Biochemist: Which surface does the nanobody cover on this SAM domain-containing protein from Emiliania huxleyi?

The target sequence is: MSGDSTAAATPLSAVVHFLVDRCEINEEDAAQYAAALCTDGYDTLASLCDVEESDWDGYEIKKGHLKRIKLTTAKCRT

The starting nanobody is: QVQLQESGGGLVQAGGSLRLSCAASGSTSGITAMGWYRQAPGKQREFVAISAVGLTHYAGSVKGRFTISRDNAKNTVYLQMNSLEPEDTAVYYCNVLQGKTPYWGQGTQVTVSA

Computed backbone of the complex, before any changes:
Amino acid sequence: MSGDSTAAATPLSAVVHFLVDRCEINEEDAAQYAAALCTDGYDTLASLCDVEESDWDGYEIKKGHLKRIKLTTAKCRT
Amino acid sequence: QVQLQESGGGLVQAGGSLRLSCAASGSTSGITAMGWYRQAPGKQREFVAISAVGLTHYAGSVKGRFTISRDNAKNTVYLQMNSLEPEDTAVYYCNVLQGKTPYWGQGTQVTVSA
Repeated sequence: MSGDSTAAATPLSAVVHFLVDRCEINEEDAAQYAAALCTDGYDTLASLCDVEESDWDGYEIKKGHLKRIKLTTAKCRT
Repeated sequence: QVQLQESGGGLVQAGGSLRLSCAASGSTSGITAMGWYRQAPGKQREFVAISAVGLTHYAGSVKGRFTISRDNAKNTVYLQMNSLEPEDTAVYYCNVLQGKTPYWGQGTQVTVSA
């Protein structure tokens, strides 16, 4: 039996899974963050790497979660 | 300020179905996402489903049994809950994002008896 949830992801599901799996954010908060990001067109892992440091201020993301997101997306540039 | 009204909760036997509704009124411009969360007694609130920009995401525990839908003309989100089990017993909360700000309903009780 295979239960690979990443194979059927919509862009919204993909961002939620990134936030949960890579950024270690709880799904409750991750779902809300992902909806806001997707609304602005940040709906792929590549596009999340494009969010400018100052543009993160426009999202209602808990400070600790935002630090984890920024650390994770900073790795895109190495 | 957006105002949220949930309805449709109640008592149902295991295997049954319920449909929840949440209507948004007041200052409803800029609603970007609508969704459902639930909280069982003694547990942390957990995510159930969300609809944004025509896309959906479900918690793994409800995928295939629950369906979220929206009627944008009425600013209303629905949750069709099929194949209900006792572990689905919880207060279900409507959630709306207006811009990037979350708003919450008062909750509606769903009780699934064995």

Structural biologist: A mostly helical face. Numbering each chain sequentially, CDR2 reaches the target's T10 to H17, the framework meets its E27 to Q32, CDR1 and CDR2 cover its A35 to T39, and CDR3 reaches its D40 and G58 to E60. All structures and binding changes here are computed, with no measurement to confirm them.

Biochemist: The first candidate changes A to L at position 33, in CDR1. What happens?

Structural biologist: The alanine only grazes the target's A35. Leucine is predicted to weaken binding. No reliable pose emerges, so crowding is only a guess.

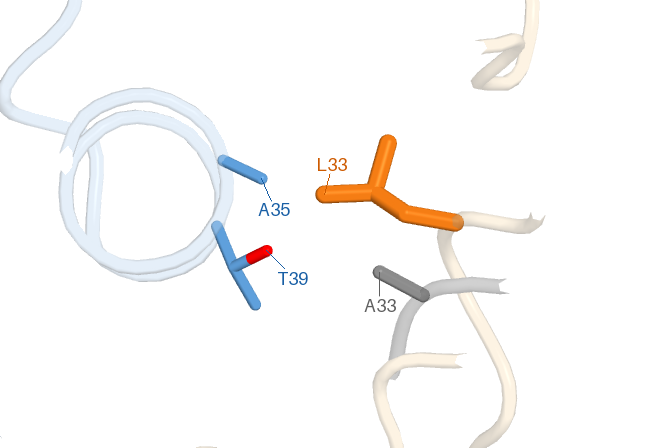
A to L at position 33 near the target's A35 and T39, with the old side chain gray, the new one orange and target residues blue. Only one of the repeated predictions is pictured each time, with dashes for its possible hydrogen bonds; the text goes by what most predictions agree on, which may be fewer bonds.

Biochemist: And A to K at position 52, in CDR2?

Structural biologist: That alanine rests on the target's A35, and with lysine predicted binding is reduced. The pose is again uncertain, but a long, charged side chain may not fit this small nonpolar contact.

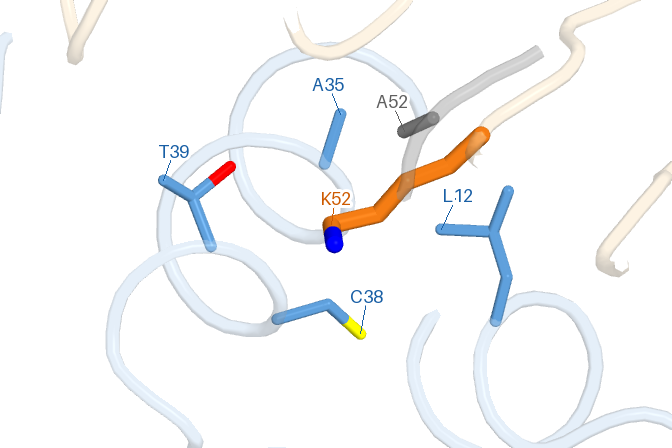
A to K at position 52, with the target's L12, A35, C38 and T39.

Biochemist: What about V to A at position 53?

Structural biologist: The valine lies against the target's T39. Predicted affinity increases, and this becomes the working design. Alanine just brushes the target's C38 and T39, so a smaller residue may let the loop settle more easily.

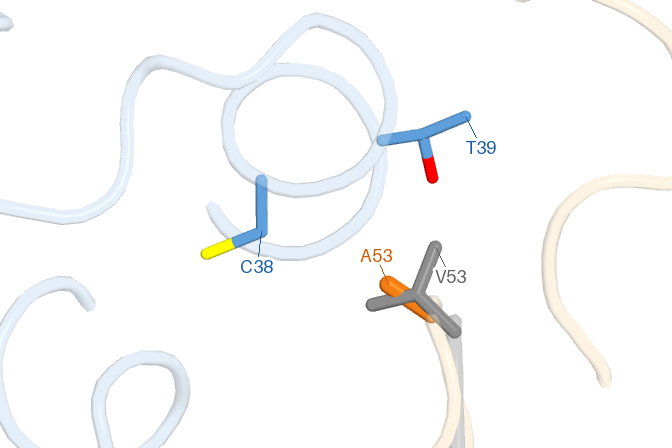
V to A at position 53, with the target's C38 and T39.

Biochemist: In CDR3, P to L at position 102?

Structural biologist: Proline skims the target's Q32 and E60. The change is computed to be unfavorable and is dropped. Leucine presses on the target's Q32, whose hydrogen bond shifts from the binder's N95 to its Y37, though that need not be the cause.

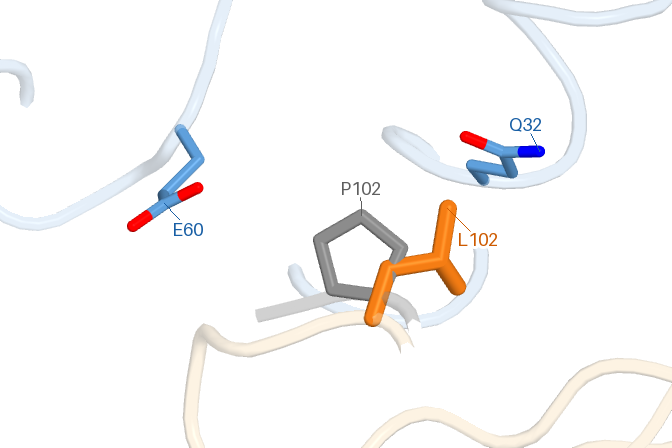
P to L at position 102, with the target's Q32 and E60.

Biochemist: How does L to F at position 55 fare?

Structural biologist: This CDR2 leucine sits on the target's P11 and L12. Phenylalanine is predicted to strengthen binding and joins the working design. Its ring also reaches the target's T10, while the binder's A53 settles against the target's C38, suggesting a closer fit for the loop.

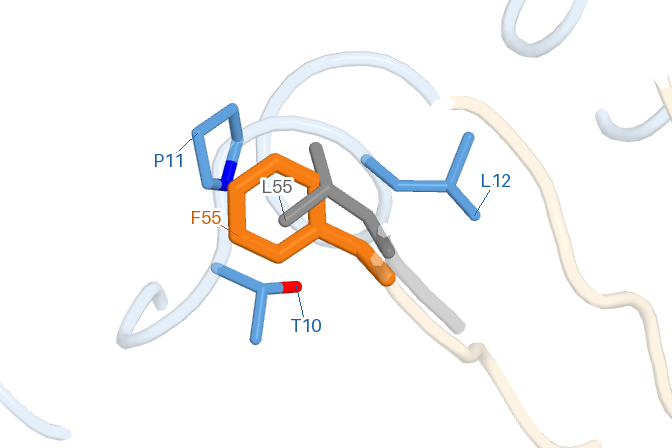
L to F at position 55, with the target's T10, P11 and L12.

Biochemist: Nearby, H to Y at position 57?

Structural biologist: Histidine contacts the target's L12, S13, V16 and H17, and hydrogen-bonds to its S13 and E27. Predicted binding is essentially unchanged, so histidine stays. Tyrosine covers the same patch and bonds to the target's H17 and E27, so either polar ring seems to serve.

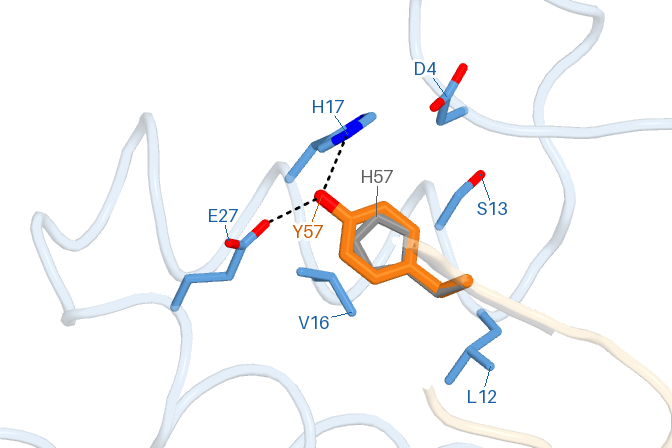
H to Y at position 57, with target residues including S13, H17 and E27.

Biochemist: What of K to N at position 100 with P to Q at position 102?

Structural biologist: Lysine forms a salt bridge with the target's D40 and lies along its G58 and Y59, while proline skims its Q32 and E60. Predicted affinity decreases sharply, and neither change is kept. Asparagine meets the target's E60 and glutamine its Q32. The salt bridge goes, along with the binder's L97 contact and T101 hydrogen bond, so disruption across CDR3 may be responsible.

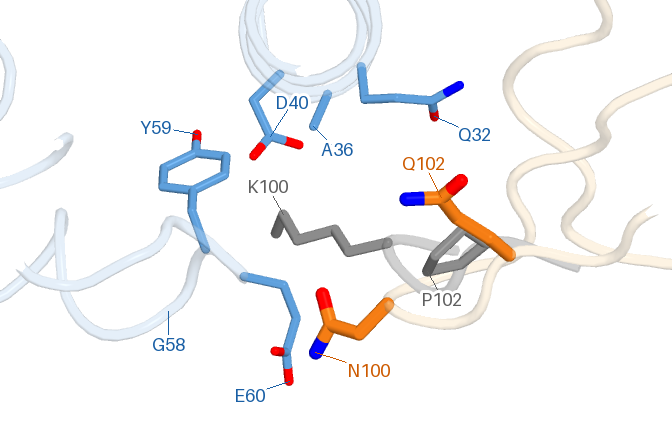
K to N at position 100 and P to Q at position 102, with target residues including Q32, D40 and E60.

Biochemist: And K to G at position 100 alone?

Structural biologist: This removes the same lysine from the target's D40, G58 and Y59. The candidate is predicted to bind worse, so lysine remains. Glycine hardly reaches the target's E60, and the binder's R45 also loses its salt bridge to the target's E28. The cost may therefore arise partly elsewhere.

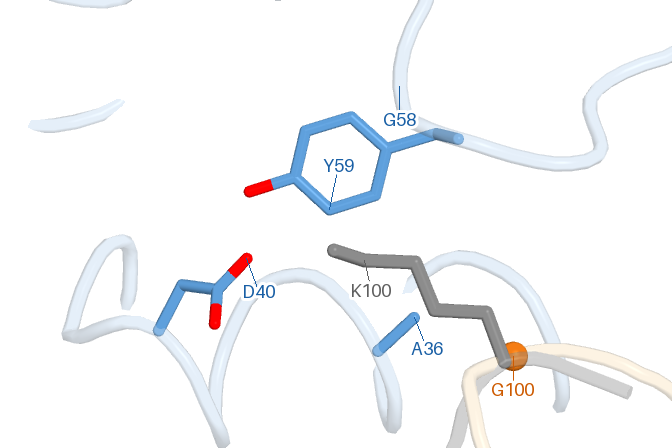
K to G at position 100, with the target's A36, D40, G58 and Y59.

Biochemist: In CDR1, T to I at position 32?

Structural biologist: Threonine leans on the target's T39. Isoleucine is computed to be unfavorable and is set aside. It touches the target's A36 as well as T39, so the contacts don't explain the result.

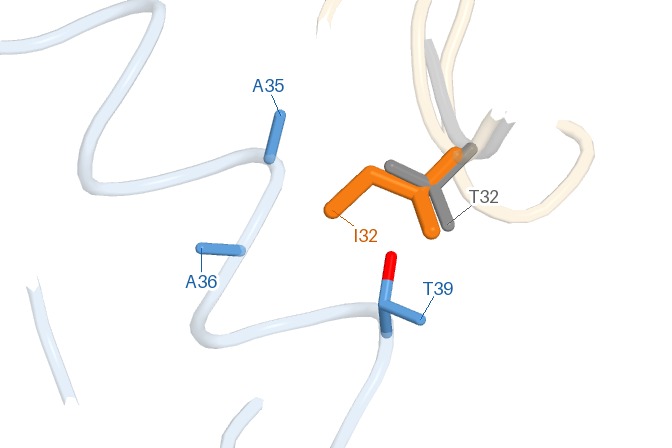
T to I at position 32, with the target's A35, A36 and T39.

Biochemist: Suppose we pair T to A at position 32 with L to T at position 97?

Structural biologist: They touch the target's T39 and Q32, respectively. Predicted binding is reduced, and both are dropped. Alanine keeps its contact, but the new threonine has no stable partner, and the binder's T101 loses its bond to the target's E60. A loosened CDR3 is plausible, though neither change is isolated.

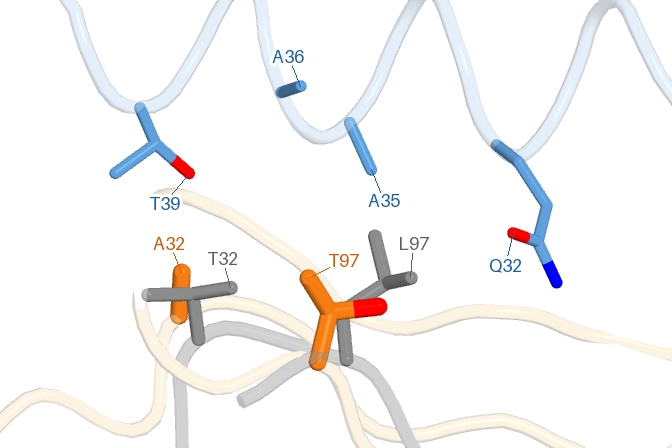
T to A at position 32 and L to T at position 97, with the target's Q32, A35, A36 and T39.

Biochemist: What does T to S at position 56 do?

Structural biologist: This CDR2 threonine only skirts the target's T10, L12 and S13. Predicted affinity holds about steady, and threonine stays. Serine makes the same faint contacts, so the methyl group probably matters little.

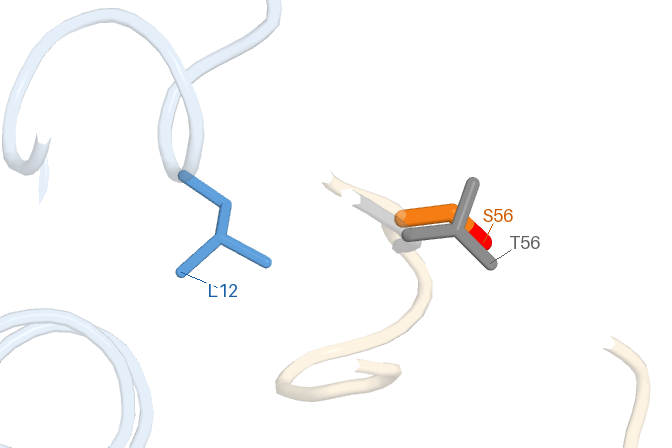
T to S at position 56, with the target's L12.

Biochemist: Next, I to V at position 50 with H to N at position 57?

Structural biologist: Isoleucine covers the target's A31, and histidine bridges its S13 and E27. The pair is predicted to weaken binding greatly and is discarded. There is no dependable pose to interpret, though shrinking both side chains may remove too much support from CDR2.

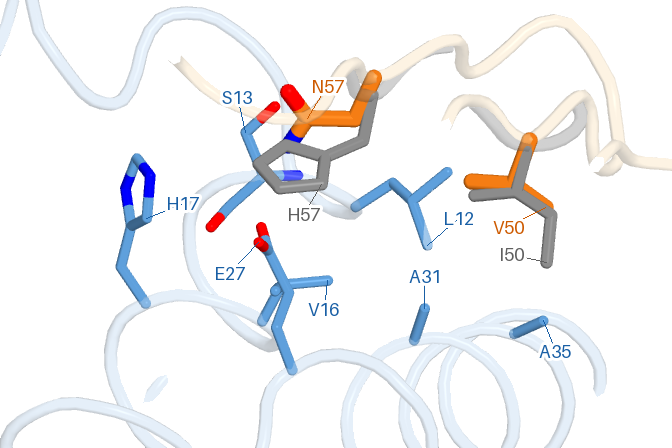
I to V at position 50 and H to N at position 57, laid onto the earlier pose, with target residues including S13, E27 and A31.

Biochemist: And H to G at position 57?

Structural biologist: That takes the ring away from the target's L12, S13, V16, H17 and E27. Predicted affinity decreases, so histidine is retained. The nanobody adopts a different pose, with glycine faintly touching the target's T39, which suggests the ring helps set the orientation.

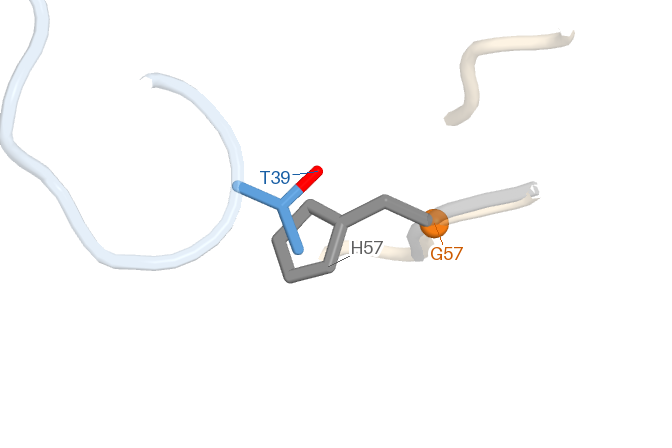
H to G at position 57, with the old binder laid onto the new pose and the target's T39 drawn.

Biochemist: How about P to Y at position 102?

Structural biologist: Proline makes only glancing contact with the target's Q32 and E60. Predicted binding is about the same, and proline stays. Tyrosine lies on the target's Q32 and bonds to its backbone, perhaps offsetting the binder's lost N95 hydrogen bond. The binder's L97 also shifts from the target's Q32 to A36.

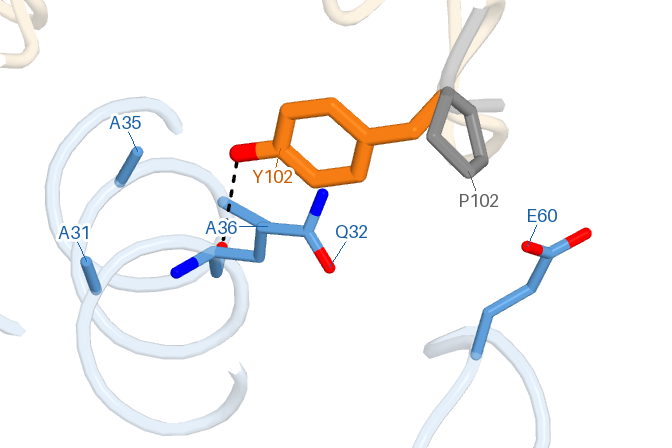
P to Y at position 102, with target residues including Q32, A36 and E60.

Biochemist: What about T to I at position 32 together with F to D at position 55?

Structural biologist: Threonine touches the target's T39, and phenylalanine its T10, P11 and L12. This candidate is predicted to bind better, and both changes enter the working design. Isoleucine adds the target's A36, and the binder's K100 trades the target's G58 for A36. Aspartate contacts the target's T10 and L12 and hydrogen-bonds to the L12 backbone. An acidic side chain suits exposed backbone amides near a helix start. Since isoleucine alone was computed to be unfavorable, aspartate probably makes the difference, though the two may cooperate.

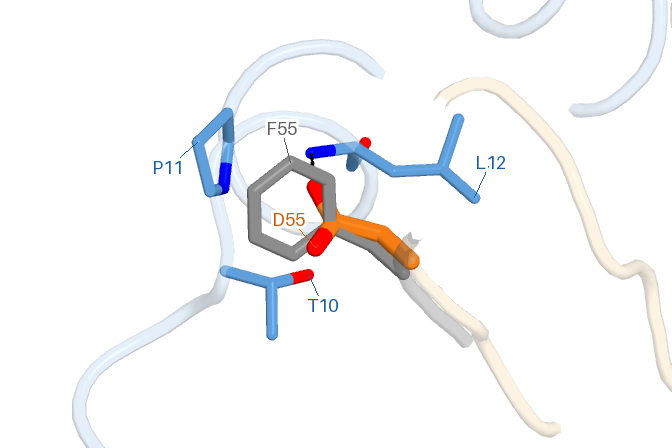
F to D at position 55, with the target's T10, P11 and L12.

Biochemist: Then A to L at position 53 with K to H at position 100?

Structural biologist: Alanine sits on the target's C38, while lysine contacts its A36 and Y59 and pairs with its D40. The combination is computed to be unfavorable and is not kept. Leucine adds the target's T39, and histidine swaps the salt bridge for a bond to the target's G58 backbone. Bulk at position 53 may hurt, as valine suggested, but the effects can't be separated.

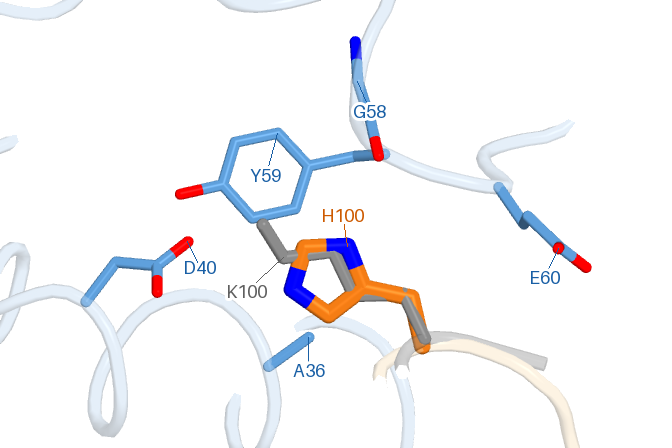
K to H at position 100, with target residues including D40, G58 and Y59.

Biochemist: And K to G at position 100 in this working design?

Structural biologist: Here lysine engages the target's A36, Y59 and D40. Predicted binding is roughly unchanged, and lysine stays. Glycine gives up those contacts and only brushes the target's E60. The salt bridge's value evidently depends on the rest of the design.

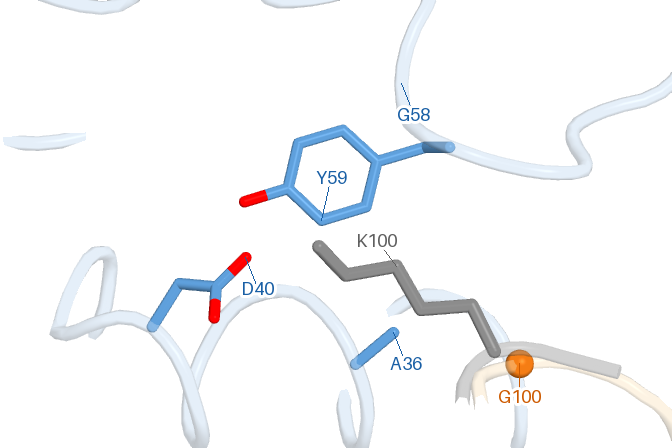
K to G at position 100, with the target's A36, D40, G58 and Y59.

Biochemist: What follows from H to T at position 57 with A to L at position 59?

Structural biologist: Histidine contacts the target's L12, S13 and V16 and bonds to its S13 and E27, while alanine grazes its E27. Predicted binding is greatly reduced, so both are dropped. Threonine keeps only the target's L12 and S13, without hydrogen bonds, and leucine gains nothing. Losing the ring is the likelier cause, although this pair can't establish that.

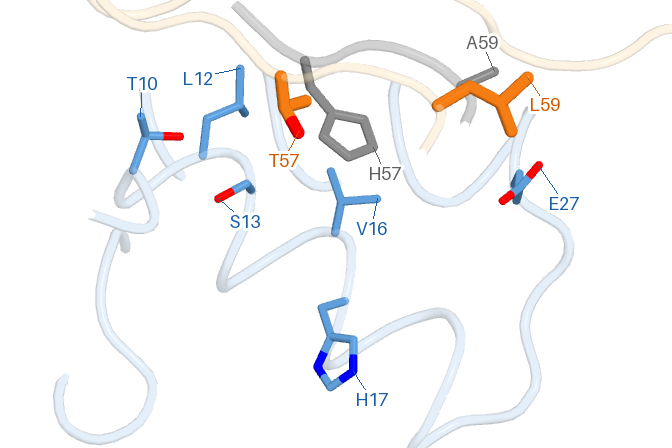
H to T at position 57 and A to L at position 59, with target residues including S13, V16 and E27.

Biochemist: Which design comes out best overall?

Structural biologist: The one with T to I at position 32, V to A at position 53 and L to D at position 55. It is predicted to bind far better than the start, with moderate confidence in the modelled interface.

Its sequence is: QVQLQESGGGLVQAGGSLRLSCAASGSTSGIIAMGWYRQAPGKQREFVAISAAGDTHYAGSVKGRFTISRDNAKNTVYLQMNSLEPEDTAVYYCNVLQGKTPYWGQGTQVTVSA

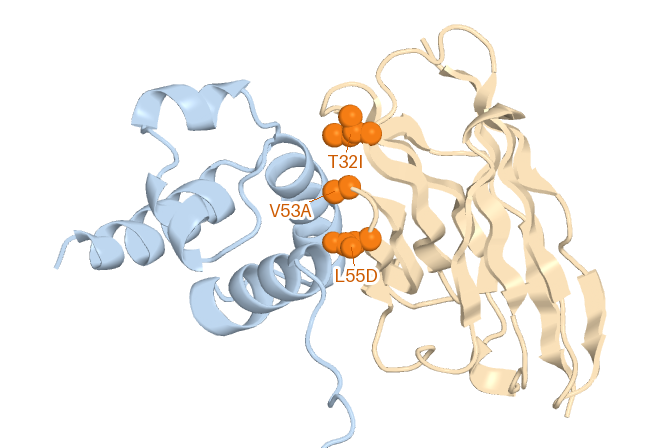
The final complex, with the target pale blue, the binder pale orange and side chains that differ from the start as orange spheres.

Biochemist: So what does this target want from a binder?

Structural biologist: The predictions favor a polar ring, histidine or tyrosine, at position 57, reaching from the target's L12 to its E27. Alanines suit positions 33, 52 and 53, facing the target's A35 to T39. Position 55 does well with phenylalanine, and better still with a backbone-bonding aspartate paired with isoleucine at position 32.

The binder's Y37, F47, I50, N95 and L97 cover the target's E27 to Q32 with nonpolar contacts and hydrogen bonds, though none is changed alone. Lysine at position 100 complements the target's D40 but appears dispensable in the best design, and position 56 tolerates serine. The predictions argue against bulk at positions 33, 52 and 53, small residues at position 57 and leucine at position 102, and against assuming that added contact is a gain.